# Designing a nanobody against aspartate 1-decarboxylase

Target, aspartate 1-decarboxylase: MLMNMLRSLLKSKIHRATVTGGDVNYIGSITIDKKLMDLVDLWSGEEVLVVDNTNGERLVTYAIEGEENSGVIFMNGAAAHKIKKGDSITIIAFAQSETRIKSKVILVGKDNKFVNFLGE

Starting nanobody, numbered sequentially along the chain: EVQLVESGGGLVQPGGSLRLSCAASGYNSRDYTMGWYRQAPGKGREFVAAIIGYDYIIYADSVKGRFTISRDNSKNTVYLQMNSLRAEDTAVYYCAARRIRPNGERYWGQGTQVTVSS

Here is the predicted structure of the unmutated complex.
């Protein structure tokens, strides 16, 4: 009997984004420039792991759409206590799959503009 | 339902100024991102400026230092002050609102024409 193993695999990654702001008074989420979400196949409402490269914090939340080409990366709710404006972060989403998948990984630069795809 | 009505467009010479207004109803400033987009003939709609919630403001690089977005909550009105206008700023300007939630609804105004020419 062969058993299929459902694995949690890297699907989407936005590498080294800069947090543009935050407000603890909003419902917990991360607002992400829709252009960046589209580049990495990240959907509104999708669960993300956020890793703060500046302070070492990490947390799980979900993505919501920000204005396209605005460069917005905005921490809503409790996440804003841990991850602050100006911090460098990496935003990661996983998919459940029985087979290997091709991830979409991007590097962003100044003002969170797309730089290039990475081969991760 | 959110309703948005732009005004204040017109013809202006290069280097001039205009102030656009967006009167909003059915909206509260905490729950929405309010913004301005523009569309020149034959081009896609491009981001200009936005206010997220109460007070976080973002500008496109092409307008930084020349345009100022602001809001008067007592009048439910968002403004775009456009200074040092250039021919490249000629476009239809749209006010937009997007609810801050997953798959949040996006609402658009009718647009107002800004023409910068001699």

All structures and binding effects described here are computed predictions, not experimental measurements.

## I52M

Once I52M is adopted, the binder is predicted to hold the target more tightly. In CDR2, Ile52 rests against target Val72, whereas Met52 reaches target Thr31 and Phe74, leaving Val72 to binder Tyr56. A longer, unbranched side chain probably fits this patch better. The variant becomes the reference, the best design so far, on which further mutations are made.

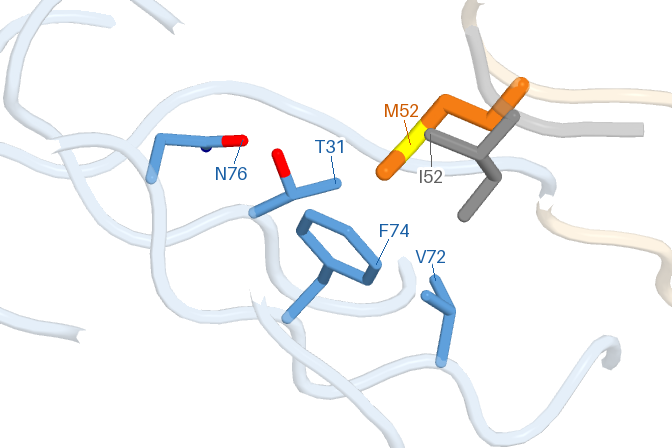
I52M near target Thr31, Val72, Phe74 and Asn76, with the old side chain gray, the new one orange and target residues blue. Here and below, any dashes link polar atoms that lie close in one sampled model; the text follows the consensus of the predictions, so the two can differ.

## G104L

The G104L variant is expected to show far weaker binding than the reference. Gly104 in CDR3 has no stable target contact, yet with leucine the complex cannot be modelled reliably. The loop may need glycine's small size or backbone freedom, so Gly104 stays.

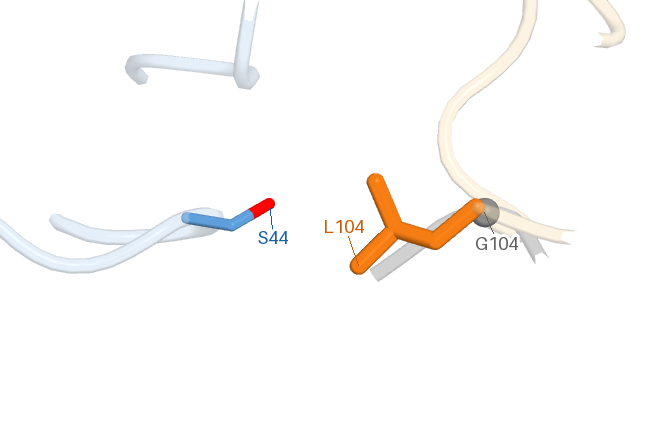
G104L near target Ser44.

## Y56G

What Y56G does, basically, is leave predicted binding as it was. Tyr56 in CDR2 hydrogen-bonds to target Thr20 and lies against Thr20, Val72 and Phe74, while glycine only grazes Thr20 and Phe74. Binder Met52 picks up Val72, which may compensate. The reference keeps tyrosine.

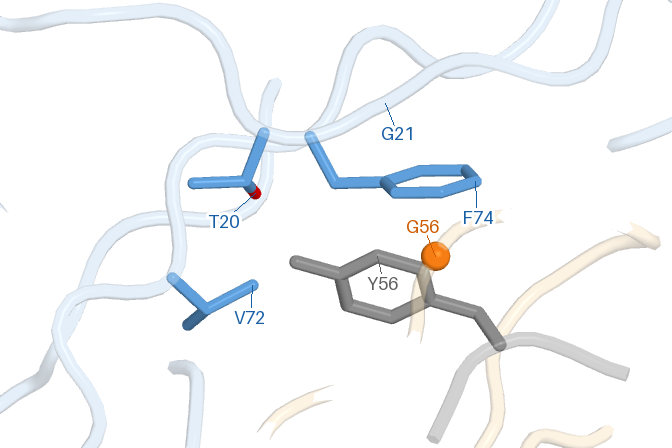
Y56G with target Thr20, Gly21, Val72 and Phe74.

## Y54G

In the modelled complex, Y54G is roughly affinity-neutral and is not retained. Tyr54 in CDR2 hydrogen-bonds to target Tyr26 through its backbone, and in the variant binder Gly53 takes over that role. The ring therefore seems to contribute little.

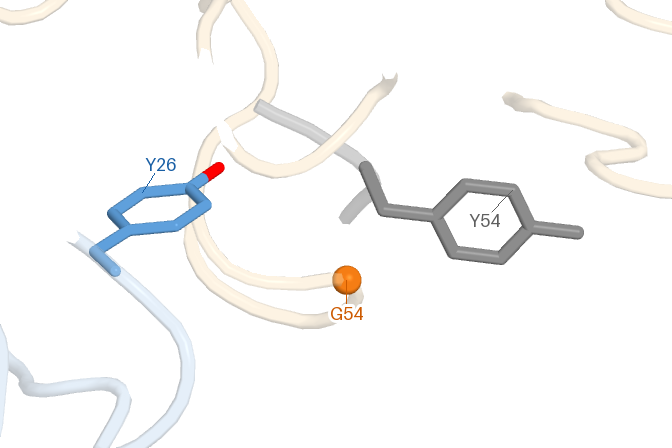
Y54G beside target Tyr26.

## N103H and R106Q

By the model's reckoning, N103H with R106Q gives a much weaker binder than the reference. In CDR3, the Asn103 backbone hydrogen-bonds to target Ser44 and Glu65, and Arg106 forms a salt bridge with target Glu67. The variant has no dependable docking position and is dropped. Losing a positive charge beside an acidic surface is a plausible cause, but the mutations cannot be separated.

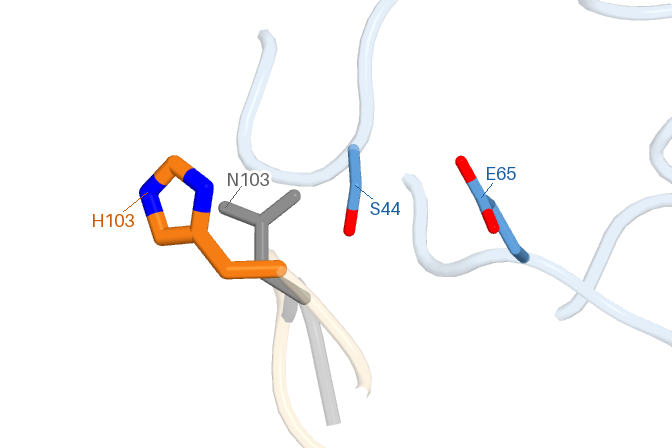
N103H with target Ser44 and Glu65.

## P102M and N103D

With P102M and N103D in place, the binder is expected to bind far more loosely. Pro102 in CDR3 nestles against target Gly45, Tyr62 and Ile64, and the variant's placement becomes uncertain. Methionine gives up proline's rigidity, while aspartate brings negative charge near target Glu65. Either could be responsible, and neither is kept.

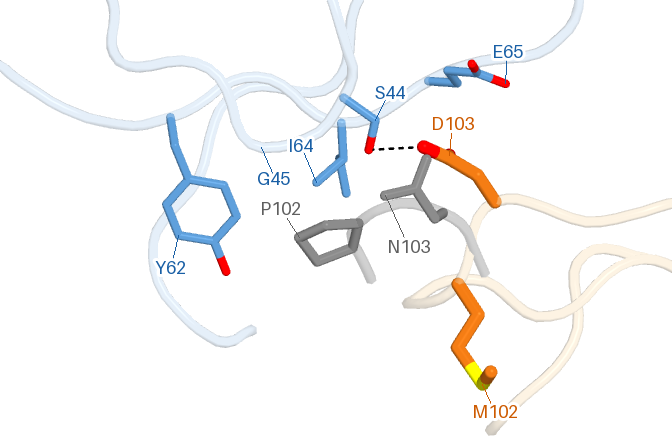
P102M and N103D with target Ser44, Gly45, Tyr62, Ile64 and Glu65.

## I58Q and R101M

The variant carrying I58Q and R101M is predicted to show weaker binding than the reference. Ile58 in CDR2 covers target Ser70 and Val72, but glutamine meets Glu67 and Ser70 instead, and the binder shifts. CDR3 position 101 is peripheral with either side chain. Lost hydrophobic contact with Val72 is a reasonable, though unisolated, explanation. The pair is discarded.

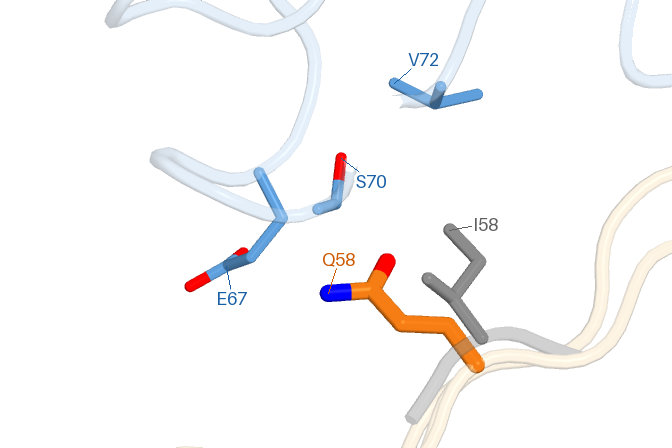
I58Q with target Glu67, Ser70 and Val72.

## A50V and R101L

Together, A50V and R101L leave predicted binding essentially unchanged. Val50 in CDR2 makes fuller contact with target Glu67 than alanine does, while Leu101, like arginine, only skims the target near Ile64. Binder Thr33 loses its contact with Glu67, so gains and losses may cancel. The reference stands.

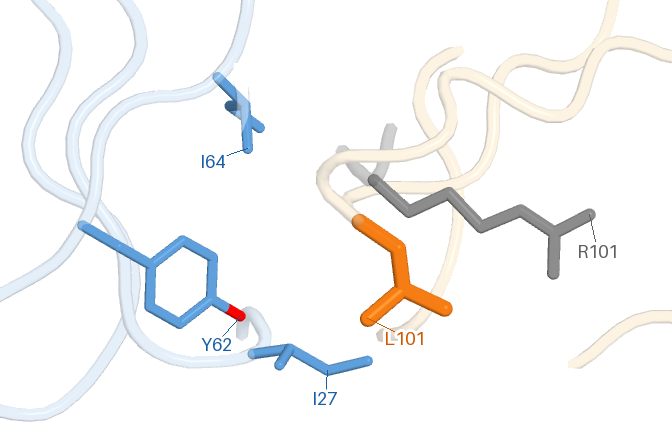
R101L near target Ile27, Tyr62 and Ile64.

## G53T

For the modelled complex, G53T is a strongly affinity-reducing change. Gly53 in CDR2 only brushes target Tyr26, whereas threonine presses against it and hydrogen-bonds through both backbone and side chain. These added contacts do not explain the result, though a branched residue may strain the loop. Glycine stays.

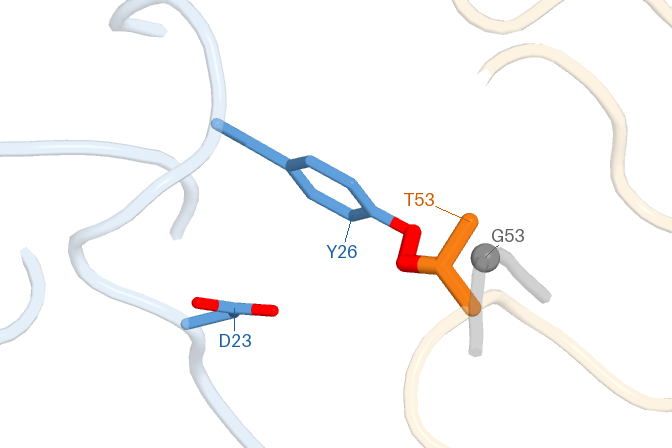
G53T with target Asp23 and Tyr26.

## Y54N

By the model's reckoning, Y54N is a much stronger binder than the reference. Asparagine keeps the backbone bond to target Tyr26, settles against that residue and adds a hydrogen bond to target Asp23. Binder Arg30 also engages Asp23 and Tyr26. Since glycine here is neutral, the benefit probably comes from the short amide's polar fit rather than from removing the ring. This variant becomes the reference.

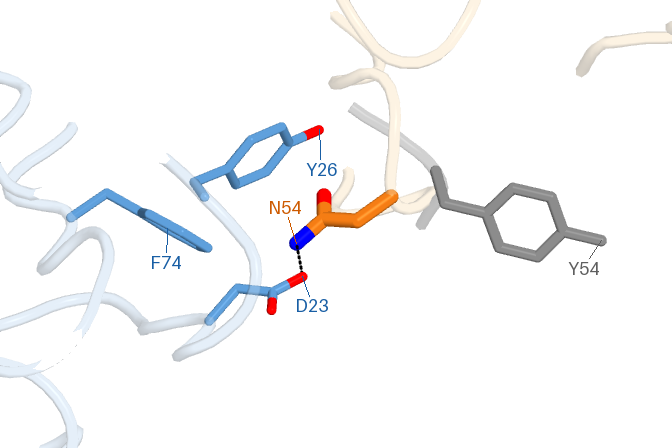
Y54N with target Asp23, Tyr26 and Phe74.

## R30M and I100Y

Once R30M and I100Y are adopted, the binder is predicted to hold the target more tightly. In CDR1, Met30 gives up arginine's salt bridge to target Asp23 and its hydrogen bonds to Asn25 and Tyr26. In CDR3, Ile100 touches only target Tyr26, whereas Tyr100 also spans Thr31, Ile64 and Asn76, hydrogen-bonding to Thr31 and Asn76.

Elsewhere, binder Tyr37 gains a hydrogen bond to target Glu68. A ring with a polar tip appears well suited to the mixed surface at position 100, but credit belongs to the pair, and both enter the reference.

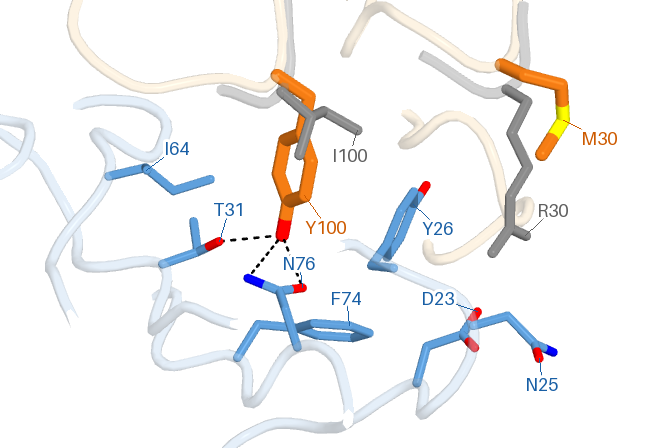
R30M and I100Y with target Asp23, Asn25, Tyr26, Thr31, Ile64, Phe74 and Asn76.

## Y56M

The Y56M variant is expected to show much weaker binding than the reference. Methionine still touches target Thr20 and Phe74 but loses tyrosine's hydrogen bonds to Thr20's side chain and backbone. Binder Tyr37 and Arg98 also release target Glu68. Because glycine is tolerated in an earlier reference, the importance of Tyr56 may depend on the surrounding mutations. Tyrosine is retained.

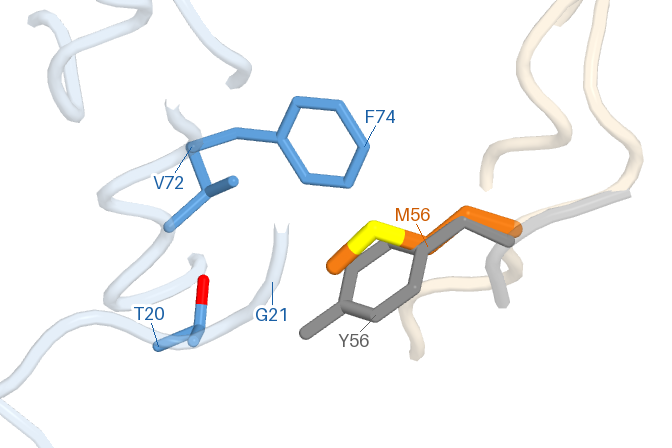
Y56M with target Thr20, Gly21, Val72 and Phe74.

## M30R and R101A

What M30R and R101A do, basically, is reduce predicted binding. The restored Arg30 leans on target Tyr26 without recovering its salt bridge, and Ala101 stays as marginal as arginine. Binder Tyr100 loses target Thr31, and binder Met52 loses Tyr26. Arg30 may disturb this cluster, although R101A prevents a clean attribution. Neither is carried forward.

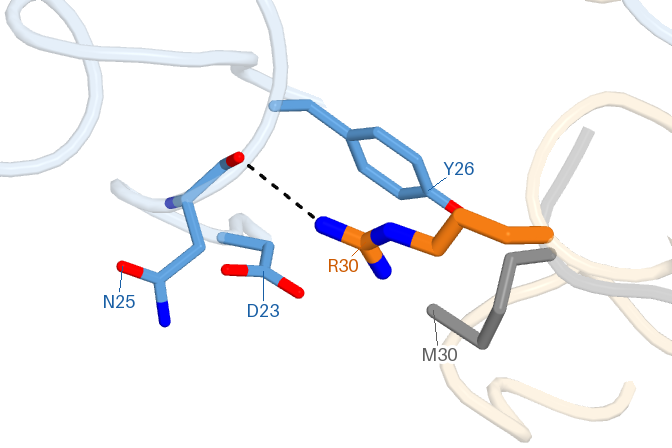
M30R with target Asp23, Asn25 and Tyr26.

## I58R

In the computed complex, I58R lowers affinity sharply. Replacing the isoleucine over target Ser70 and Val72 leaves no trustworthy binding arrangement. Together with the earlier variant containing glutamine, this suggests a preference for a compact nonpolar side chain. Ile58 stays.

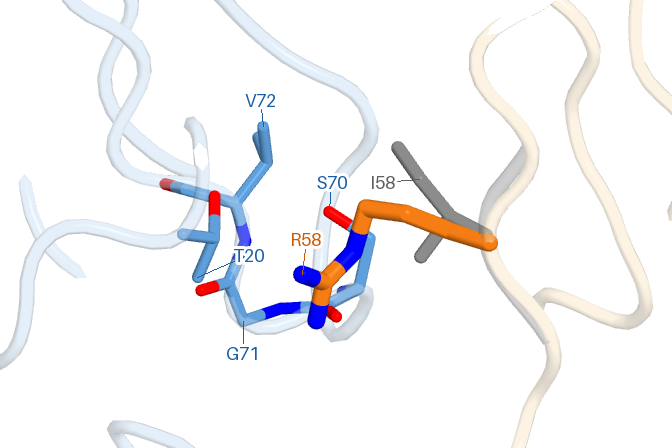
I58R laid onto the reference pose, with target Thr20, Ser70, Gly71 and Val72.

## R98K

By the model's reckoning, R98K is a weaker binder than the reference. Arg98 in CDR3 forms salt bridges with target Glu65, Glu67 and Glu68, while lysine keeps only Glu65. Binder Tyr37 and Arg106 also lose Glu68. The charge is unchanged, so arginine's broad guanidinium group probably matters for linking several carboxylates. Arginine is kept.

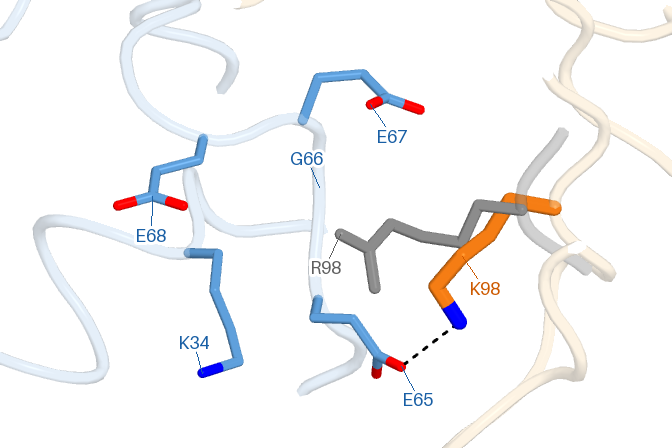
R98K with target Lys34, Glu65, Gly66, Glu67 and Glu68.

## Y56W

With Y56W in place, the binder is expected to bind far more loosely. Tryptophan extends the contact to target Ser70 and Val72 and still hydrogen-bonds to Thr20, but no longer to its backbone. Methionine also lacks that backbone bond, suggesting that tyrosine's geometry matters more than bulk in this reference, which remains unchanged.

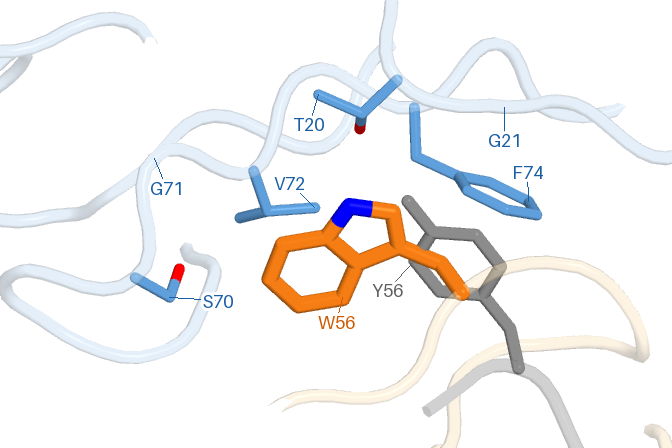
Y56W with target Thr20, Gly21, Ser70, Gly71, Val72 and Phe74.

## T33S

The T33S variant is predicted to show far weaker binding than the reference and is set aside. Thr33 in CDR1 rests against target Glu67, while serine, a methyl group smaller, makes no lasting contact. In the binder's framework, Tyr37 loses target Glu68 and Phe47 loses Ser70. The Thr33 contact also disappears in earlier neutral variants, so its loss alone is an incomplete explanation.

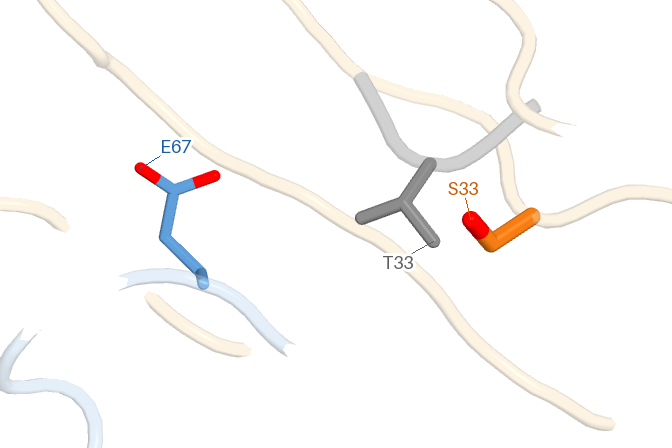
T33S beside target Glu67.

## The resulting design

The best design combines R30M, I52M, Y54N and I100Y. It is predicted to bind far better than the starting nanobody, with a confidently modelled interface.

Final sequence: EVQLVESGGGLVQPGGSLRLSCAASGYNSMDYTMGWYRQAPGKGREFVAAIMGNDYIIYADSVKGRFTISRDNSKNTVYLQMNSLRAEDTAVYYCAARRYRPNGERYWGQGTQVTVSS

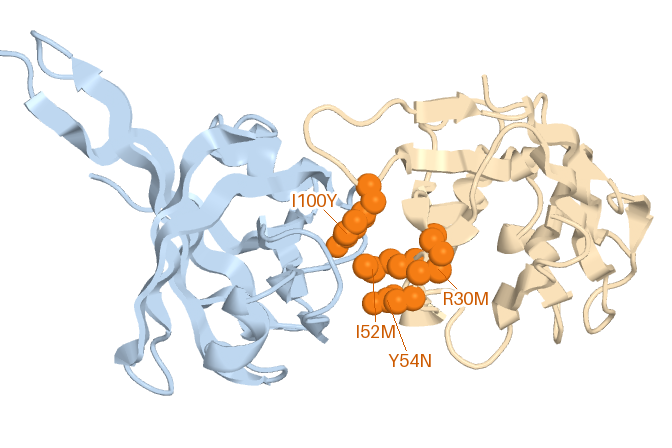
The whole final complex, with the target pale blue, the binder pale orange and side chains that differ from the start as orange spheres.

## What this target wants from a binder

At the target's acidic stretch of Glu65, Glu67 and Glu68, the predictions favor arginine at binder position 98, supported by Arg106, Thr33, Tyr37 and Phe47. Around target Asp23 and Tyr26, they favor a short amide at binder position 54 beside Gly53. Binder Tyr100, introduced together with Met30, offers both a ring and a hydroxyl to the surface running from target Tyr26 to Asn76.

The target's Phe74 and Val72 suit nonpolar partners, binder Met52 and Ile58, while Tyr56 supplies hydrogen bonds to target Thr20. The binder's CDR3 fares best with Pro102, Asn103 and Gly104 intact.

The predictions argue against enlarging binder Gly53 or Gly104, putting polar or charged side chains at 58, and using methionine or tryptophan at 56. Even the conservative swaps R98K and T33S are disfavored, and extra contacts alone do not ensure better predicted binding.